Antibody changes at an acidic face of a DUF86 protein

An aspartate in a loop between helices marks this site on a bacterial DUF86 domain-containing protein, with glutamates and a few basic residues on the helices around it. The binder is an antibody Fv, with its heavy chain (HC) and light chain (LC) each numbered sequentially. Every structure and outcome here is computed, and no binding has been measured.

Target sequence: MINKTLIKDRLVLLDNYLDALRSLASLPKNAFMSDKRNAAATESFLRRSLEAIFDIGRHILAKSGRMDMAAEYKAIAKGLEDIGVVDTALSEKLVQMAGYRNRLVHMYGIISDEELYDIITTELGDIREFIAAIKEYIN

Starting Fv: VH: DVQLQESGPSLVKPSQTLSLTCSVTGDSITNDRWSWIRKFPGNRLEYMGYVDTNGDTYYNPSLKSRISITRDTSKNQYYLDLNSVTTEDTATYYCANVDMEYWGQGTLVTVSA VL: DIVLTQSPATLSVTPGNSVSLSCRASQSVKVWVHWYQQKSHESPRLLIKAASRLQSGIPSRFSGSGSGTDFTLSINSVETEDFGMYFCQQARGHNRTFGGGTKLEIK

Here is the predicted structure of the unmutated complex.
């Protein structure tokens, strides 16, 4: 049985992280780049967002009898598509998110402040699409 | 709740550009993916394409050379431009979100000289 | 291009009887088929998402099943308000193609 309360609590966290990322994305590029704290906060909120996304996905797969798909983030994305939670377009975006999470965790200093700014100004819609898909699925 | 309304000309001459507007109320267009669909005489539906929450566009390959879907988030509107129309483009045009929960009422566009 | 073939093209039924509508995809779309109803002079209405997920506000006499290439919309005890066009749509990829439709009409 899917724990809807657990998922809803995680969606609240994800909404909060998304709001923080949008606030950072609202800064002009010059202002974002001039304060190293902006990039550090961006990295932290992105990482937490991606972890929450895949925690939700893993929970759904586990309770749907698909623990075989729950071991790696890329497998979680495909498993959610297979059982009708996310369509193929969103599944492909989740695979890209899995790659970014690995870079954020394992590759400090390789992701530039400029790339972080590009992500939050052009790709945050992907997080919103995931939130919408989960809300629709558990409703 | 979310409501969609198509607007634009009902008659377009061949070789011209068909331009339609979808006005969205009840939610920000940045919160969903938005599509254009058309229904030909004889009840055949054709998916034309969509714009995603990031503003990236995806088009039906048969229309890719002629179609443009854009949005204006400040007006909460998104648009269809279909270039070089022929009489075969005569149809009722619908706007809808990608998951098809919300549809506009549809607008009939006739292409004739 | 994924082609969806709906059958039959027209289905005549007496109210109270049950019907099944078929949608077949030219290649696997997993569970990603949606079903729509369109009555005369109205916009389409989403009935079923992802093969079997009944949408809020849709009567429980509607149900969907299938995966891969073969999908079915079932209507138990058809009511007079159910007559109209029914379309399936595949939603696996970006080009979300529609079937040709089935007209459900009174016998």
């Amino acid at each position: 049985m899917i724990n809807k309360t657990l998922i809803k609590d995680r969606l609240v966290l994800l909404d909060n992280y998304l709001d923080a990322l949008r606030s950072l994305a609202s800064l002009p590029k010059n202002a974002f780049m001039s304060d190293k704290r902006n990039a550090a906060a961006t990295e932290s909120f992105l990482r937490r967002s991606l972890e929450a996304i895949f925690d939700i996905g893993r929970h759904i797969l586990a309770k749907s009898g698909r623990m075989d798909m729950a071991a790696e983030y890329k497998a979680i994305a495909k498993g959610l598509e297979d059982i009708g939670v996310v369509d193929t377009a969103l599944s492909e975006k989740l695979v890209q998110m899995a790659g970014y999470r690995n870079r954020l965790v394992h590759m400090y200093g390789i992701i530039s402040d400029e790339e972080l700014y590009d992500i939050i100004t052009t790709e945050l819609g992907d997080i919103r699409e995931f939130i919408a898909a989960i809300k629709e699925y558990i409703n | 709740d979310v409501q969609l309304q198509e607007s634009g000309p009902s008659l377009v001459k061949p070789s011209q550009t068909l331009s339609l507007t979808c006005s969205v109320t009840g939610d920000s267009i940045t919160n969903d993916r938005w599509s254009w669909i058309r229904k030909f005489p004889g009840n055949r539906l054709e998916y034309m394409g969509y714009v995603d929450t990031n503003g990236d566009t995806y088009y039906n390959p048969s229309l890719k050379s002629r179609i443009s879907i854009t949005r204006d988030t400040s007006k909460n509107q998104y648009y269809l431009d279909l270039n070089s129309v022929t009489t075969e483009d005569t149809a009722t045009y619908y706007c809808a979100n990608v998951d098809m929960e919300y549809w506009g009422q549809g607008t009939l566009v006739t292409v004739s000289a | 291009d994924i082609v969806l073939t709906q059958s039959p093209a027209t289905l005549s039924v007496t109210p109270g009887n049950s019907v099944s509508l078929s949608c077949r995809a030219s290649q696997s779309v997993k569970v990603w088929v949606h079903w729509y109803q369109q009555k005369s002079h109205e916009s389409p209405r989403l009935l079923i998402k992802a093969a079997s997920r009944l949408q809020s506000g849709i009567p429980s006499r509607f149900s969907g099943s299938g995966s891969g290439t073969d999908f079915t919309l079932s209507i138990n005890s058809v009511e007079t308000e159910d007559f109209g066009m029914y379309f399936c749509q595949q939603a696996r990829g970006h080009n979300r193609t529609f079937g040709g439709g089935t007209k459900l009409e009174i016998k």

At the start, that aspartate, target D87, forms salt bridges with HC R33 and LC R96. CDR-H2 lies against target G125 and E129, while LC W32 covers the target loop from G84 to D87. Residues without an HC or LC label belong to the target. Each step is compared with the template, meaning the best design so far.

Step 1 makes LC A91S+R96Q in CDR-L3, and predicted affinity is much lower. In the template, LC A91 grazes target D87 and LC R96 pairs with its charge. The variant has no reliable pose. Losing the salt bridge is a plausible cause, since glutamine is neutral, but the step does not separate the changes.

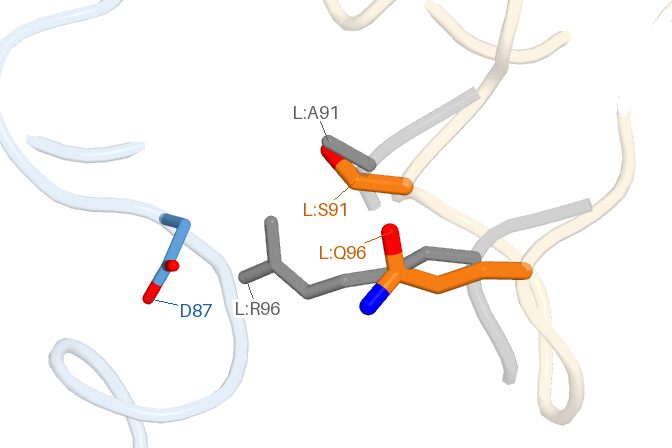
LC A91S+R96Q is laid onto the template's pose near D87, with old side chains gray, new ones orange and target residues blue. Only one of the repeated predictions is pictured each time, with dashes for its possible hydrogen bonds; only those that persist from model to model count as bonds in the text.

In step 2, HC N54R+LC A50S is predicted to bind more weakly. HC N54, in CDR-H2, hydrogen bonds to target D126 and the G125 backbone. Arginine gives these up for salt bridges to E123 and D126 and a hydrogen bond to Q96, and it comes close to the like charge of K93. LC S50 adds a hydrogen bond to the G84 backbone. The new bonds may not repay the lost asparagine fit, though either change could be responsible.

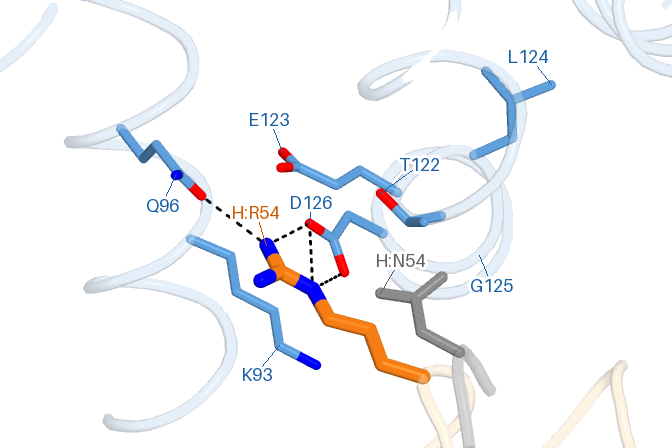
HC N54R is shown with target K93, Q96, E123, G125 and D126.

Step 3, LC R92K, leaves computed binding about the same, and the template stays. This CDR-L3 position hydrogen bonds to target T88 through its backbone, which lysine does as well as arginine.

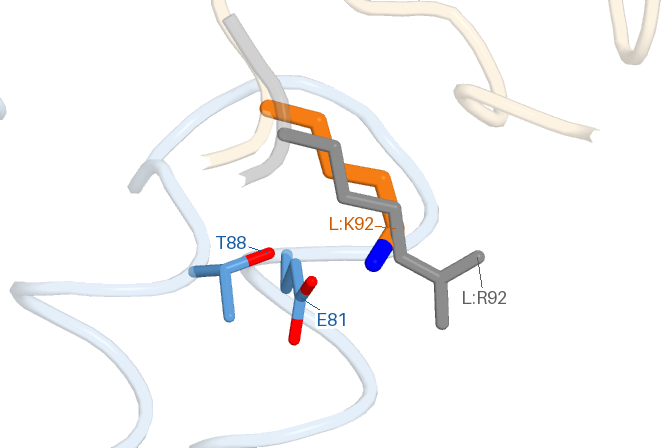
LC R92K is shown with target E81 and T88.

LC R96K, in step 4, is predicted to be tolerated, with no clear gain, and is not kept. Lysine preserves the salt bridge to target D87. Together with step 1, this suggests that the positive charge matters more than which basic side chain supplies it.

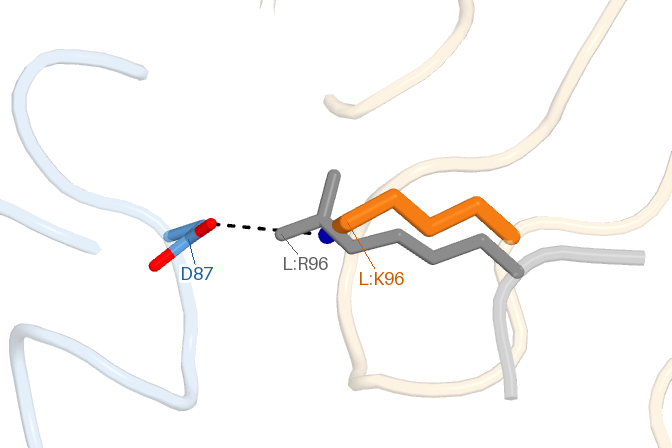
LC R96K is shown with target D87.

With HC E101D+LC R53N in step 5, computed binding goes down sharply. LC R53, in CDR-L2, forms a salt bridge with target E136 and a hydrogen bond to the G84 backbone, whereas the shorter, neutral asparagine holds no stable contact. In CDR-H3, HC E101 only brushes E136, and aspartate puts its negative charge close by. E136 thus loses a partner and gains a like-charged neighbor, and both may cost binding.

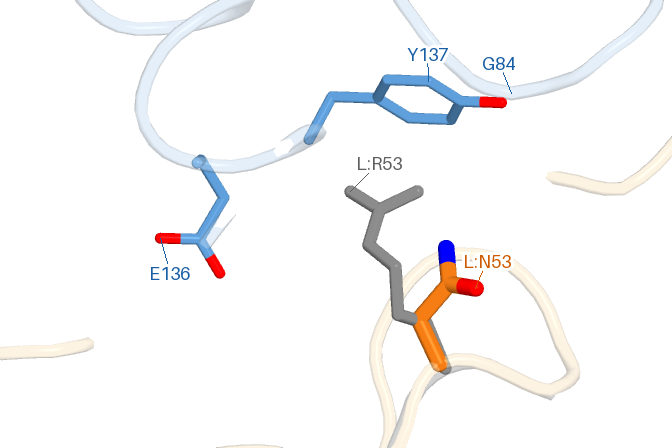
LC R53N is shown with target G84, E136 and Y137.

Step 6 brings LC W32Q+R92H, and predicted affinity is higher. In CDR-L1, glutamine gives up much of the tryptophan's packing on the target loop, but keeps the hydrogen bond to the E81 backbone and adds another to the V86 backbone. LC H92 retains its backbone bond to T88 and gains a further hydrogen bond to that residue. Polar groups seem to suit this exposed loop, although the credit cannot be divided. The variant becomes the template.

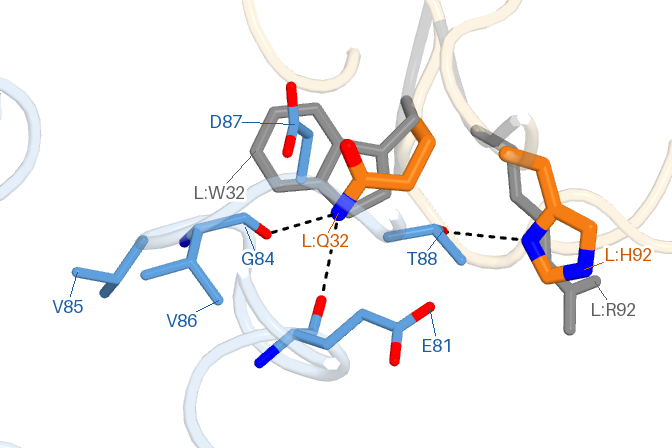
LC W32Q+R92H is shown with target E81 and the stretch from G84 to T88.

HC R33T+LC V31Y, step 7, is expected to be a far weaker binder. HC R33, in CDR-H1, pairs with target D87 and lies against E129, while LC V31 packs on I83. No dependable pose emerges for the variant. Threonine lacks the charge and reach of arginine, and tyrosine may be too bulky for the valine's place.

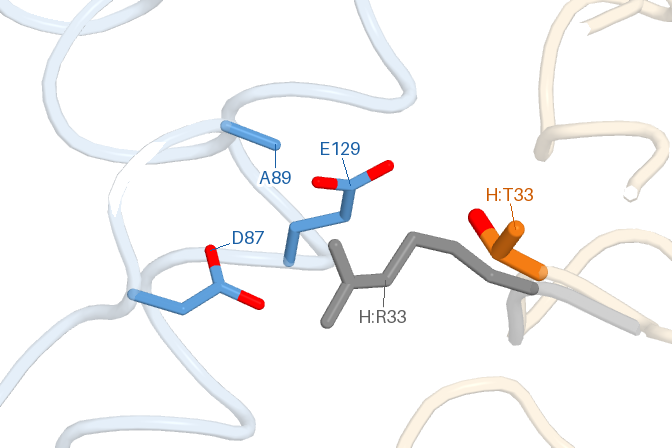
HC R33T is laid onto the template's pose beside target D87, A89 and E129.

In step 8, LC Q32R+K49H is predicted to be severely damaging. LC Q32 bonds to the backbone of target E81 and V86, and the framework residue LC K49 makes only slight contact with E136. The modelled complex becomes uncertain, so contacts cannot explain the loss. Arginine may fit poorly where glutamine meets the backbone, however acidic the surroundings.

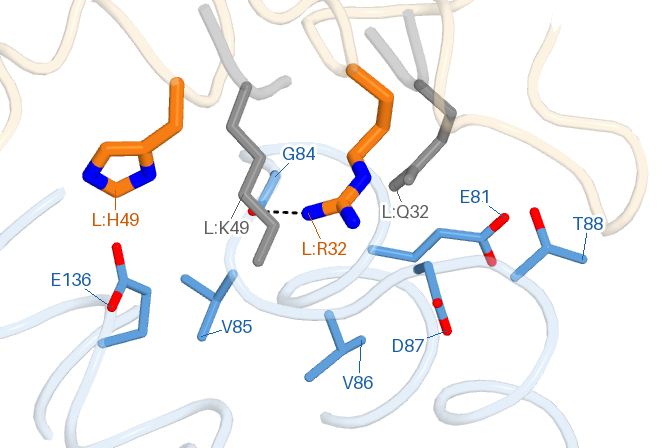
LC Q32R+K49H is shown with target E81, V86, D87 and E136.

Computed binding goes up in step 9, with HC T53A alone. The threonine in CDR-H2 hydrogen bonds to target E129 and the G125 backbone. Alanine loses those side-chain bonds, still packs on both residues, and restores a bond from its own backbone to E129 that disappeared in step 6. A smaller side chain probably lets the loop settle against the helix, where glycine leaves a shallow surface. This is the new template.

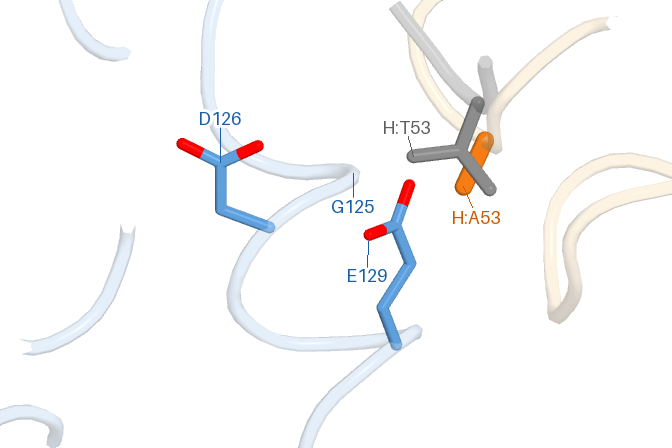
HC T53A is shown with target G125, D126 and E129.

Step 10 tries HC R33Y, and the variant is predicted to bind much more weakly. The arginine's salt bridge to target D87 and its packing on E129 give way to an unreliable pose. With no other change present, the loss belongs to this position. A large polar ring apparently cannot replace a long positive side chain between these acids.

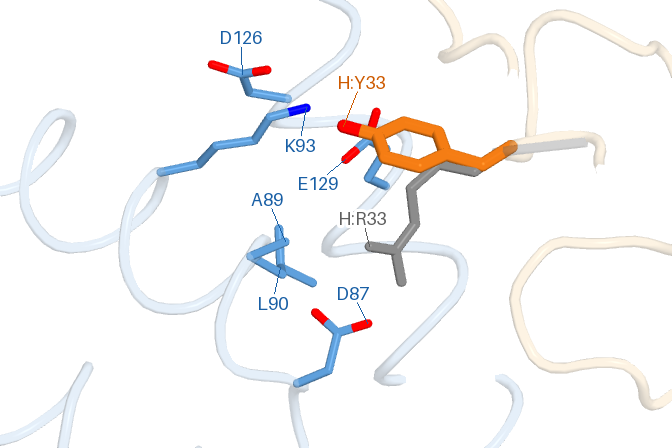
HC R33Y is laid onto the template's pose among target D87, K93, D126 and E129.

For step 11, HC T30V+D52K, predicted affinity is lower. HC D52 forms a salt bridge with target K93 despite lying near E129. Lysine pairs with D126 instead, but now faces the positive K93. HC V30 loses the backbone hydrogen bond that threonine made to R128, and HC A53 loses its contacts with G125 and E129. The charge reversal may dislodge CDR-H2, though it is not tested alone.

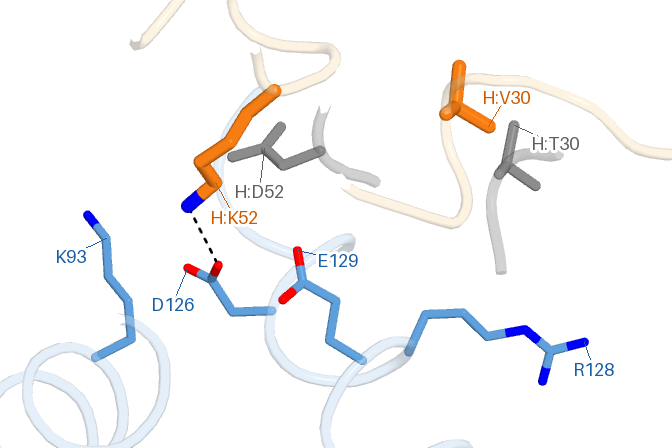
HC T30V+D52K is shown with target K93, D126, R128 and E129.

Step 12 combines HC A53I+N54D, and computed binding drops steeply. These positions hold CDR-H2 against target E123, G125, D126 and E129 in the template, and the variant finds no convincing pose. Isoleucine likely crowds the spot where alanine improved on threonine, while aspartate would bring a negative charge to an acidic patch.

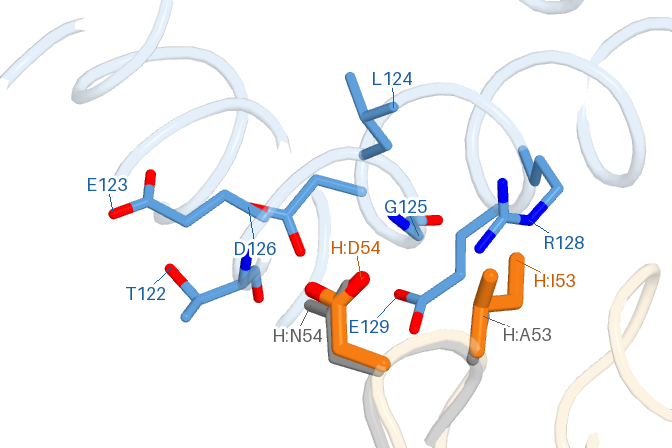
HC A53I+N54D is laid onto the template's pose near target E123, G125, D126 and E129.

HC R33H+N54Q, in step 13, is expected to be a much weaker binder. Again the pose is uncertain. Histidine is short and mostly neutral, a poor substitute in the salt bridge to target D87, and glutamine may overshoot the asparagine's bonds to G125 and D126. Given step 10, losing the arginine could be enough.

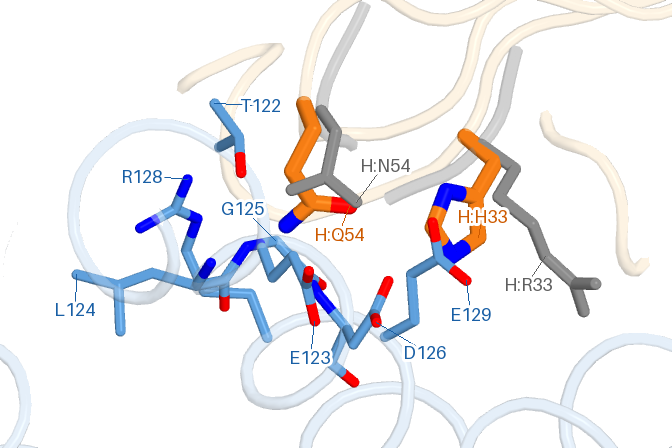
HC R33H+N54Q is laid onto the template's pose near target E123, G125, D126 and E129.

In step 14, HC D99S+LC A91S is predicted to be advantageous. HC D99, in CDR-H3, sits near the like charge of target D87, while serine is neutral and only skims E136. LC S91 touches D87 and T88 as lightly as alanine did. Nearby, the LC G93 backbone gains a hydrogen bond to T88 and LC H94 gains one to E92, though LC K30 loses its salt bridge to E81. Relief of repulsion is a reasonable but unisolated explanation. The pair enters the template, and the presence of LC A91S here points to LC R96Q as the likelier problem in step 1.

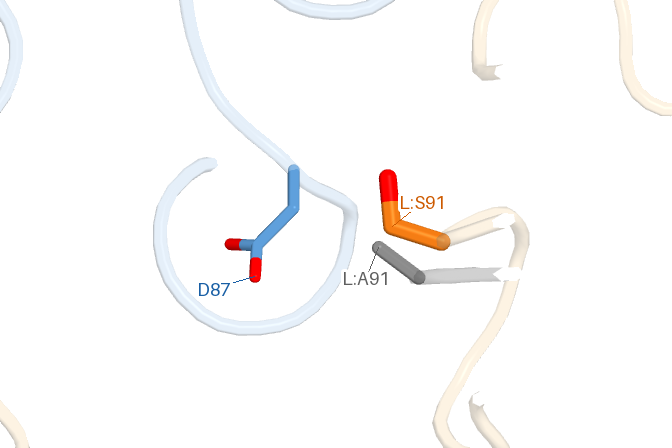
LC A91S is shown with target D87.

Step 15 makes HC S99D+LC A50L, and computed binding goes down. The restored aspartate lies against the like charge of target E136. In CDR-L2, leucine extends the alanine's packing on G84 to Y137. LC K49 gains a salt bridge to E136, but LC R53 loses its own, and LC Q32 loses its bond to the V86 backbone. Renewed repulsion, added bulk or both may be at work.

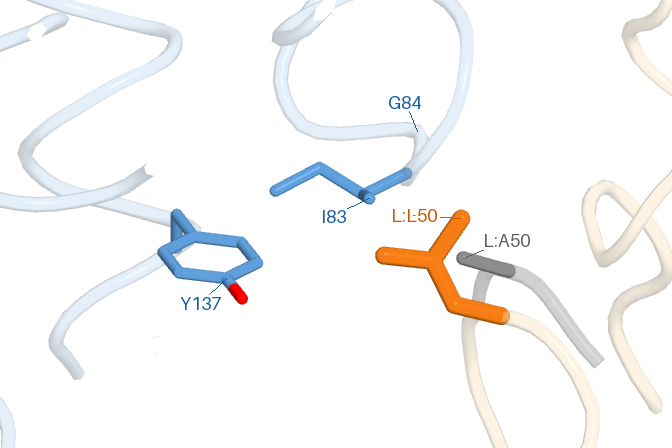
LC A50L is shown with target I83, G84 and Y137.

With HC D32M+R33H in step 16, predicted affinity is far lower. HC R33 by now forms salt bridges with both target D87 and E129. Histidine packs on E129 and hydrogen bonds to it, but leaves D87. HC D32 hardly contacts A132, and methionine finds no lasting partner. The pose moves and LC R53 loses its salt bridge to E136, consistent with the arginine acting as an anchor.

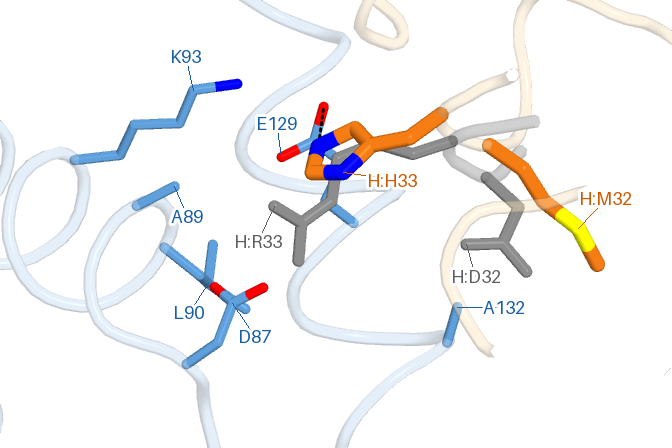
HC D32M+R33H is shown with target D87, E129 and A132.

The best design is the template from step 14, carrying HC T53A+D99S and LC W32Q+A91S+R92H. It is predicted to bind far more tightly than the starting Fv, and its interface is modelled with confidence.

Final Fv: VH: DVQLQESGPSLVKPSQTLSLTCSVTGDSITNDRWSWIRKFPGNRLEYMGYVDANGDTYYNPSLKSRISITRDTSKNQYYLDLNSVTTEDTATYYCANVSMEYWGQGTLVTVSA VL: DIVLTQSPATLSVTPGNSVSLSCRASQSVKVQVHWYQQKSHESPRLLIKAASRLQSGIPSRFSGSGSGTDFTLSINSVETEDFGMYFCQQSHGHNRTFGGGTKLEIK

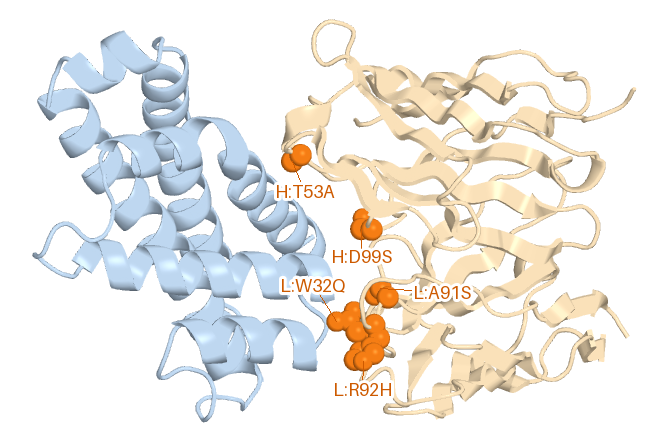
The whole final complex is shown with the target pale blue, the binder pale orange and the side chains that differ from the start as orange spheres.

The predictions favor a binder that meets this target's acids with well-placed positive charges. Target D87 wants arginine at HC 33, which also reaches E129, and arginine or lysine at LC 96. Target E136 appears to want the long basic side chain at LC 53. Against the helix bearing G125, the favored CDR-H2 has aspartate at HC 52 for K93, a small residue at HC 53, and asparagine at HC 54. Along the target stretch from E81 to T88, it is hydrogen bonding that is favored, with glutamine at LC 32 and histidine at LC 92, though these were gained together.

The predictions argue against replacing HC R33, placing an acid at HC 99 near target D87 and E136, or adding bulk at HC 53 and possibly LC 50, with most of this evidence coming from paired changes. Extra positive charge is no general remedy: variants that introduce it at HC 52, HC 54 or LC 32 are all predicted to bind more weakly.